# Designing a nanobody against a STAS-like domain

The target is a STAS-like domain-containing protein from Bacteroidales.

Target sequence, possibly a single domain of the protein: MVFTIATDYSIVTGLRHCDVSECSGEDFYHKKLNQAFAEAYQEKDKLTLVLDGVLGGYTPSFLDEAIGNLVYDFGLKTVKQYLEIVSRRESQWLVLINERTYPTWEERRKNGNKPMVTDNHPAWYRLTDEGLVCKVWLQK

Starting nanobody, numbered sequentially along the chain: QVQLQESGGGLVQPGGSLRLSCAASGSISGYSFLGWYRQPPGKQREWVATIIDQDKIVYADSVKGRFAISRDNAKNTVYLQMNDLKPEDTAVYYCNAAGWDSRSWGQGTQVTVSS

This is the structural model for those sequences.
């Protein structure tokens, strides 16, 4: 499965949270990334997330929030098994994700340090001991 | 937030060297991403090199082994040493500083490599 942020979500991306920008990392996670990853997980396929093509590039917080929430809801082992991130024009984003986002958010997940939600979102998937569960896990 | 000003561009022959400087209006020690981009004539802006978290350096494949990025926190300056320059390196070079929720761009400095 291939998801290209620039074409399948937005050619311009914003900041970390919905309360400070449009097309935020929080918005992207809840509108697109969670569902796409959950589908790949259920089908035992890989989600290829393409970062190239966004005008002006990213703020680090956009990527950190989106990928971080994925680690929180599914766990790092599962994310690494089912997610491939492609950034051919800007390999710096791979360094951010692998060396900061992944370890920081896995620690956050293990400690129960919930993500912040700054908007109300429809139900989203989380991998639990009982399997994949879709509900509203957090409210604004 | 921080204002950035590039300098050191110019005209150089193929195989030559230039050193670009990017002076910041304030401290750069708090920015997780300090880097260089370039815009060749008639093309989109492309990433060149970045220093992440003070000491992690990543280069675009097209410049690896020829370019070296560095920083001087005391002078609030980022540098790009460009060696073995090629005509395809001709571009306006932009400095970029990114924190978590902010990005600043310089005005650019022209580098021309004439064959």
């Amino acid at each position: 499965m291939v998801f290209t942020i620039a074409t399948d979500y937005s050619i311009v991306t914003g900041l970390r949270h919905c309360d400070v920008s449009e097309c935020s990392g929080e918005d992207f996670y809840h509108k697109k990334l969670n569902q796409a990853f959950a589908e790949a997980y259920q089908e035992k396929d890989k989600l290829t997330l393409v970062l190239d093509g966004v005008l002006g590039g990213y703020t680090p917080s956009f990527l950190d929030e989106a990928i971080g929430n994925l680690v929180y809801d599914f766990g790092l082992k599962t994310v690494k098994q089912y997610l491939e991130i492609v950034s051919r024009r800007e390999s710096q984003w791979l360094v951010l994700i692998n060396e900061r986002t992944y370890p920081t958010w896995e620690e956050r997940r293990k400690n129960g340090n919930k993500p912040m939600v700054t908007d109300n979102h429809p139900a989203w998937y989380r991998l639990t001991d009982e399997g994949l569960v879709c509900k509203v896990w957090l409210q604004k | 937030q921080v204002q950035l000003q590039e300098s050191g561009g110019g005209l150089v022959q193929p195989g030559g060297s230039l050193r670009l400087s990017c002076a910041a209006s304030g401290s750069i020690s708090g920015y997780s991403f300090l880097g260089w981009y370039r815009q060749p004539p008639g093309k989109q802006r492309e990433w060149v090199a970045t220093i992440i978290d003070q000491d992690k350096i990543v280069y675009a494949d097209s410049v690896k082994g020829r370019f070296a990025i560095s920083r001087d926190n005391a002078k609030n300056t980022v540098y790009l040493q460009m060696n073995d320059l090629k005509p395809e390196d001709t571009a306006v070079y932009y400095c970029n500083a990114a924190g978590w929720d902010s990005r600043s761009w310089g005005q650019g400095t022209q580098v021309t490599v004439s064959s």

All structures and effects described here are computational predictions, not measurements.

## Step 1: D101N and R103K

According to the model, the CDR3 replacements D101N and R103K impair recognition of the target. In the parent sequence, D101 hydrogen-bonds to target S61, while R103 lies against target T59 and bonds to the backbone of target G56 and Y58. The neutral N101 gives up the S61 bond and only grazes target L15 and R16. K103 keeps the T59 contact, but its backbone partners become G56 and G57. Either conservative change could account for the loss, and neither is kept.

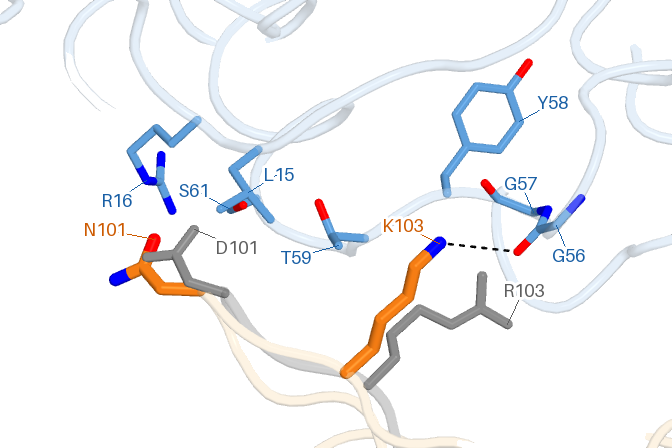
R103K and D101N near target G56, Y58, T59 and S61, with old side chains in gray, new ones in orange and target residues in blue. In every panel, a dashed line is a polar contact in that particular model; some don't hold up in repeat predictions, and the text doesn't count them.

## Step 2: S32N and W100P

With S32N in CDR1 and W100P in CDR3, predicted binding stays about level. Binder S32 hydrogen-bonds to target R100, whereas N32 finds no lasting partner. The broad ring of binder W100 covers target P60, S61, D64, L96 and R100, and proline retains only a backbone hydrogen bond to S61. Binder D101 also loses its bond to S61, while framework Q44 gains one to target R89.

The contacts do not readily explain why so much can be lost at so little cost. The parent sequence is retained.

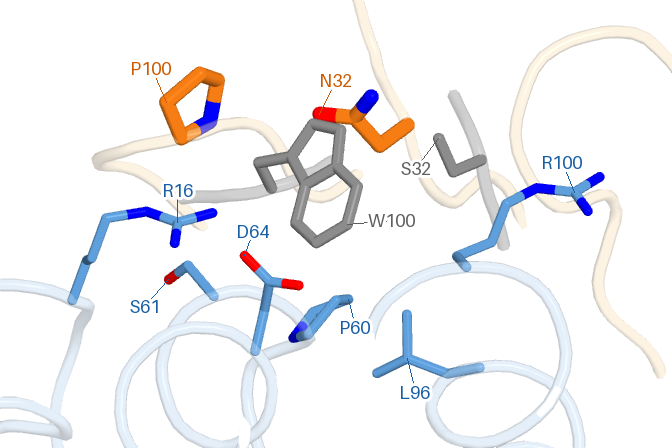
W100P and S32N beside target P60, S61, D64, L96 and R100.

## Step 3: F33M and T50S

Incorporating F33M in CDR1 and T50S in CDR2 is expected to boost affinity. Binder F33 rests on target P60, W93 and L96. M33 preserves these contacts and also reaches target Q92, perhaps because a flexible methionine follows the surface more closely than a rigid ring. The smaller S50 gives up threonine's hydrogen bond and close fit to Q92.

Nearby, binder I52 gains contact with target L96, and binder V58 with target Q92. Hydrogen bonds from binder S32 and D101 disappear, as does the bond between the backbones of binder W100 and target S61, so improved packing appears to outweigh them. Both replacements enter the parent sequence.

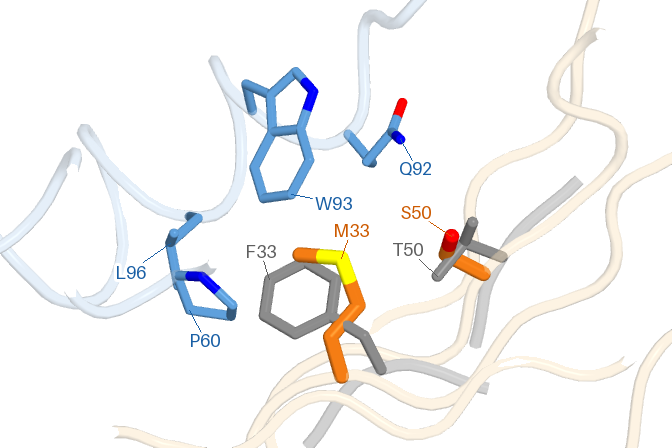
F33M and T50S with target P60, Q92, W93 and L96.

## Step 4: S50T and G99N

If the binder is given S50T and G99N, it will likely bind the target much as before. Restoring threonine restores the hydrogen bond and packing with target Q92, and binder V58 picks up target S91. In CDR3, G99 skims target P60 and S61, and N99 skims only P60.

Recovering the Q92 bond brings no evident benefit. This hints that M33 matters more than S50 in step 3, although G99N clouds the comparison. The parent sequence is unchanged.

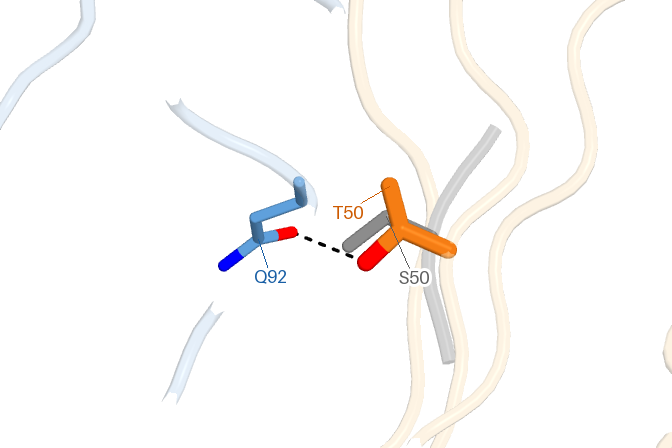
S50T next to target Q92.

## Step 5: S32N and R103F

Modeling suggests that, with S32N and R103F, the binder roughly retains its affinity. Binder S32 now only brushes target P60 and R100, and N32 only R100. F103 cannot make arginine's hydrogen bonds to the backbone of target G56 and Y58, but its ring lies against target L15 and T59. Binder I52 loses contact with target L96.

Nonpolar contact may compensate for the missing bonds, which would mean that this target loop accepts more than one kind of chemistry. Neither replacement is kept.

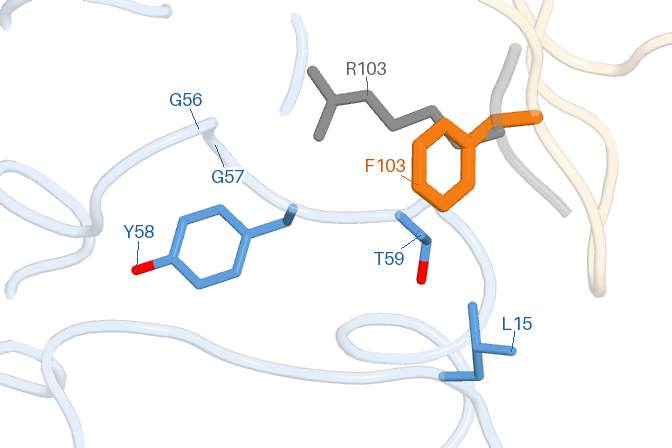
R103F beside target L15, G56, Y58 and T59.

## Step 6: S50Q

Per the model, S50Q impairs recognition of the target. Glutamine presses against target Q92, which serine scarcely reaches, and binder K56 gains a salt bridge to target E99. However, binder I52 loses target L96 and binder V58 loses Q92.

Since serine and threonine are both accommodated at position 50, a reasonable inference is that the longer side chain crowds the site and disturbs its neighbors' packing. The parent sequence keeps S50.

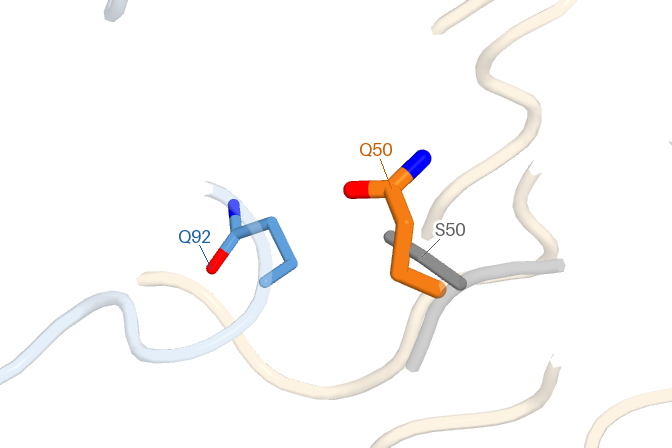
S50Q next to target Q92.

## Step 7: I52V and A98Q

The pairing of I52V in CDR2 with A98Q in CDR3 moves predicted binding upward. Binder I52 touches Q92, V95 and L96 on a target helix, and the shorter valine keeps the hydrophobic V95 and L96. Binder Q98, like alanine, rests against target P60.

Further along CDR3, W100 recovers its backbone-to-backbone bond with target S61 and D101 bonds to S61 again, although R103 loses its packing against target T59. The pair may let the loop seat better, but the individual contributions cannot be separated. Both join the parent sequence.

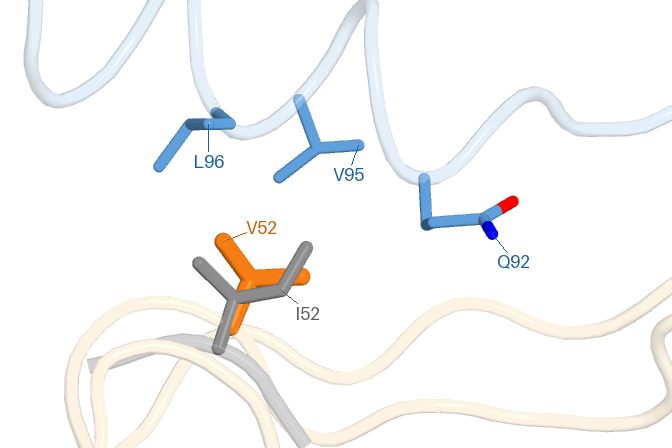
I52V against target Q92, V95 and L96.

## Step 8: M33S and V58Q

Incorporating M33S and the CDR2 replacement V58Q is predicted to reduce affinity sharply. In the parent sequence, M33 sits against target Q92 and W93, and V58 against target Q92 and V95. The variant cannot be placed reliably on the target, so its contacts are unknown. Both replacements exchange a hydrophobic side chain for a polar one, which plausibly weakens the hold on this helix. Both are discarded.

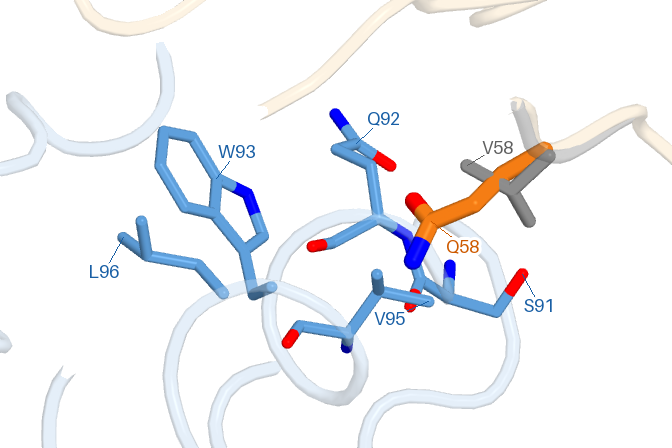
V58Q near target S91, Q92 and V95, with the variant laid onto the earlier design's pose.

## Step 9: G99N and W100H

Given G99N and W100H, the binder will likely bind the target less well. N99, like glycine, makes only glancing contact with target P60. H100 keeps a backbone hydrogen bond to target S61 and adds a bond to target R16, but loses tryptophan's packing on target P60, S61, D64 and R100 and its backbone-to-backbone bond. Binder S32 also loses its contact with P60.

G99N is tolerated in step 4, which casts suspicion on histidine. Yet ring size alone is an inadequate explanation, because proline is tolerated at position 100 in step 2, albeit in a different background. The parent sequence stands.

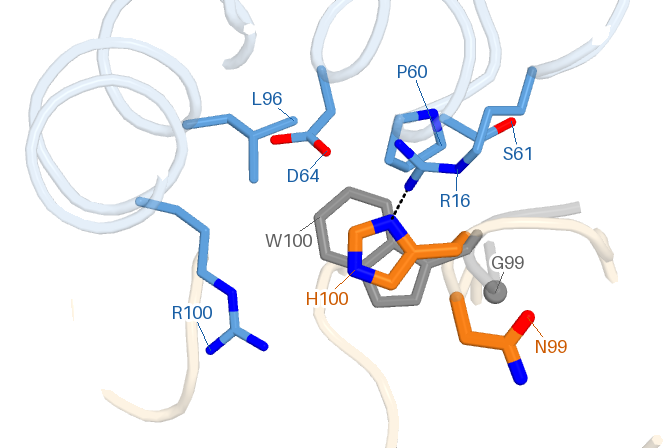
W100H and G99N near target R16, P60, S61, D64 and R100.

## Step 10: M33S and Y59I

Modeling suggests that, with M33S and Y59I, the binder loses much of its affinity. S33 trades methionine's packing against target Q92 and W93 for a hydrogen bond to Q92, and binder S50 also bonds to Q92. In CDR2, Y59 lightly touches target S91, while I59 has no consistent contact.

M33S is common to this loss and that of step 8, suggesting that polar bonds cannot replace hydrophobic bulk beside W93. It is never tested alone, however, and Y59I could also disturb the binder's own structure. Neither is carried forward.

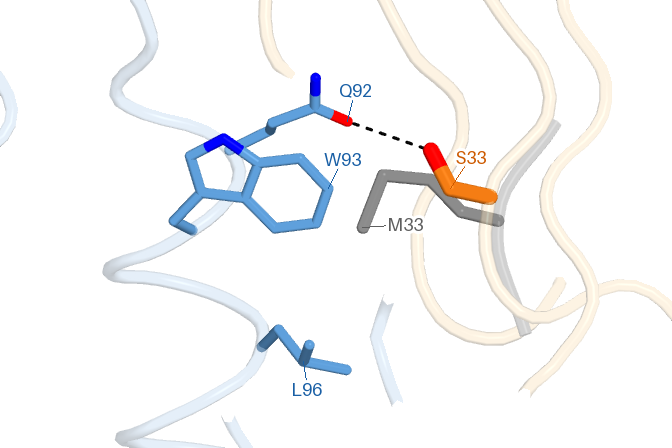
M33S beside target Q92, W93 and L96.

## Step 11: V58F

In the model, V58F severely impairs recognition of the target. Binder V58 fits against target Q92 and V95, whereas the phenylalanine variant yields no trustworthy binding arrangement. Hydrophobicity alone is evidently insufficient. The site may have room only for a compact side chain, a reading that also fits the longer glutamine in step 8. V58 stays.

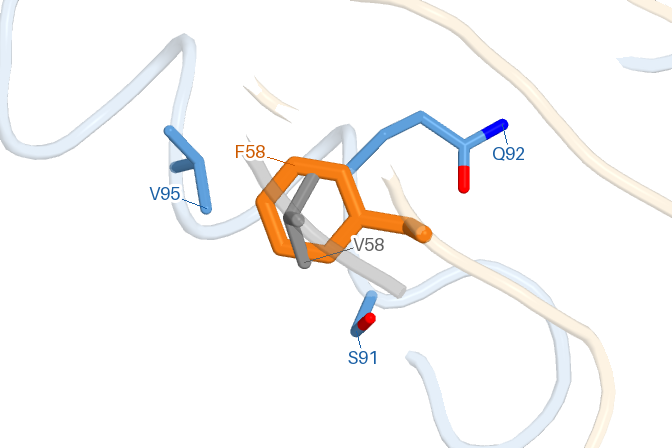
V58F near target S91, Q92 and V95.

## Step 12: K56N

For the CDR2 replacement K56N, predicted binding shows no clear direction. Binder K56 lies against target V95 and E99, and asparagine keeps only V95. Lysine forms no salt bridge to E99 in this parent sequence, which may explain why its charge and length are dispensable. With no gain, K56 is retained.

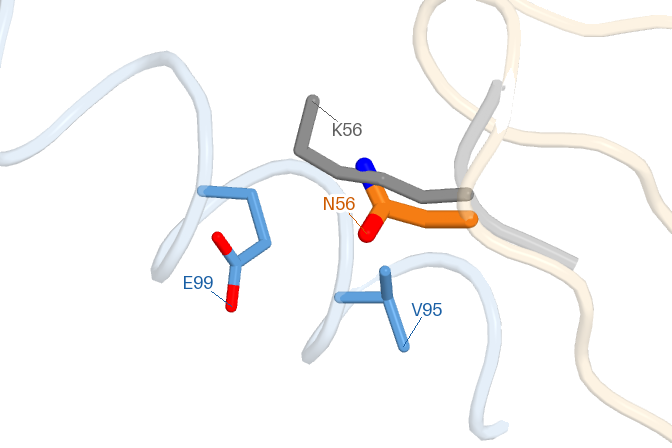
K56N beside target V95 and E99.

## Step 13: S50R and D101R

Incorporating S50R and D101R is expected to lower affinity greatly. In the parent sequence, S50 is at the edge of contact with target Q92, and D101 hydrogen-bonds to target S61. The model finds no dependable placement for the variant.

Arginine at position 50 may worsen the crowding inferred in step 6. At position 101, it puts a long, positive side chain in place of a short, negative one near target R16. Either could disrupt the interface, and both are dropped.

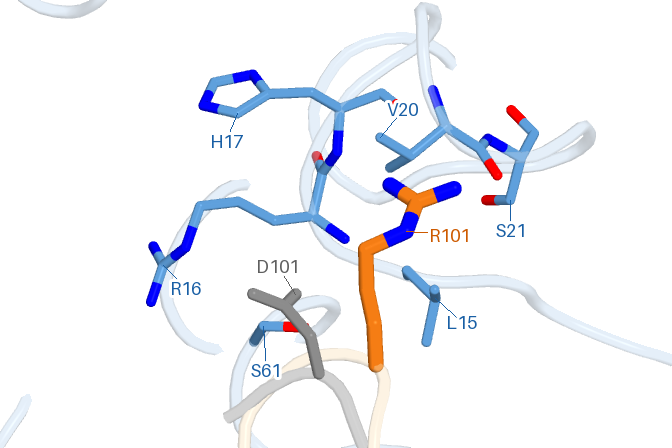
D101R near target L15, R16 and S61, with the variant laid onto the earlier design's pose.

## Step 14: K56S and D101R

If the binder is given K56S and D101R, it will likely bind far more weakly. The nanobody shifts on the target. S56 loses lysine's contacts with target V95 and E99 and only grazes target R100, while R101 lies against target V12 instead of bonding to S61. Binder W47 moves from target E90 to V95, binder V52 moves from target V95 to P60, and binder V58 loses target Q92. A new salt bridge between binder K64 and target E99 does not make up the difference.

Because position 56 tolerates asparagine and D101R also features in step 13, arginine is the likelier cause. The parent sequence remains as it is.

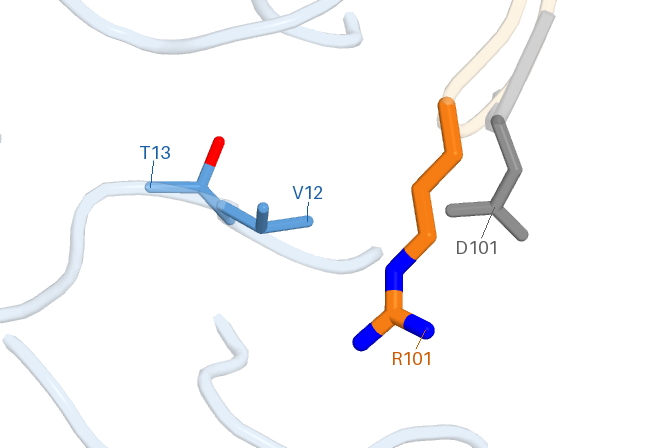
D101R near target V12 and T13, with the old binder laid onto the new pose.

## Step 15: S32L

Modeling suggests that, with S32L, the binder gains affinity. Binder S32 contacts target P60, and leucine extends this contact to target L96. Its branched, nonpolar side chain probably helps bury the hydrophobic surface these residues share, something the polar asparagine of steps 2 and 5 is poorly suited to do. Here the gain belongs to a single replacement, and L32 is kept.

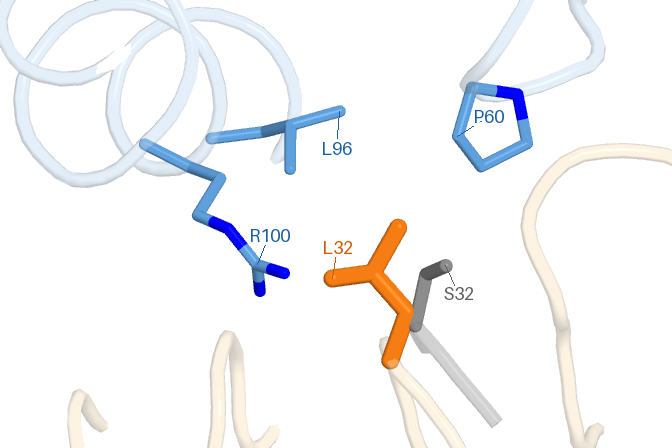
S32L beside target P60, L96 and R100.

## The resulting design

The best design carries S32L, F33M, T50S, I52V and A98Q. Its predicted binding is far better than that of the starting nanobody, and its interface is modeled with confidence.

Final sequence: QVQLQESGGGLVQPGGSLRLSCAASGSISGYLMLGWYRQPPGKQREWVASIVDQDKIVYADSVKGRFAISRDNAKNTVYLQMNDLKPEDTAVYYCNAQGWDSRSWGQGTQVTVSS

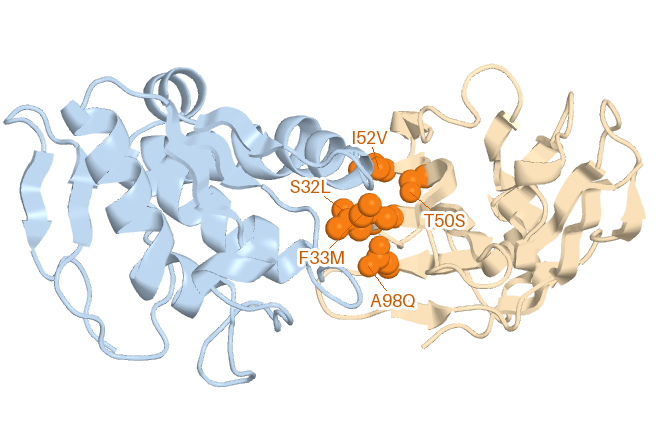
The whole final complex, with the target in pale blue, the binder in pale orange and side chains that differ from the start as orange spheres.

## What this target wants from a binder

The predictions favor closely fitted nonpolar side chains over target P60 and the helix bearing Q92, W93, V95 and L96. In the binder, that means leucine at 32, methionine at 33, compact valines at 52 and 58, and a small residue at 50. Framework W47 covers target E90, S91 and Q92, while binder Y37 hydrogen-bonds to target Q92 and binder D53 forms a salt bridge with target R100. These three are never varied, so their importance is untested.

In CDR3, the favored arrangement has Q98 against target P60, W100 and D101 hydrogen-bonded to target S61, and R103 bonded to the backbone of target G56. Binder positions 56 and 103 allow some latitude, as does 100 in one background.

The predictions disfavor long side chains at 50 and an aromatic ring at 58. On the evidence of paired replacements, they also disfavor serine at 33, histidine at 100 and arginine at 101. Above all, they argue against giving up well-fitted hydrophobic packing merely to add a hydrogen bond or salt bridge.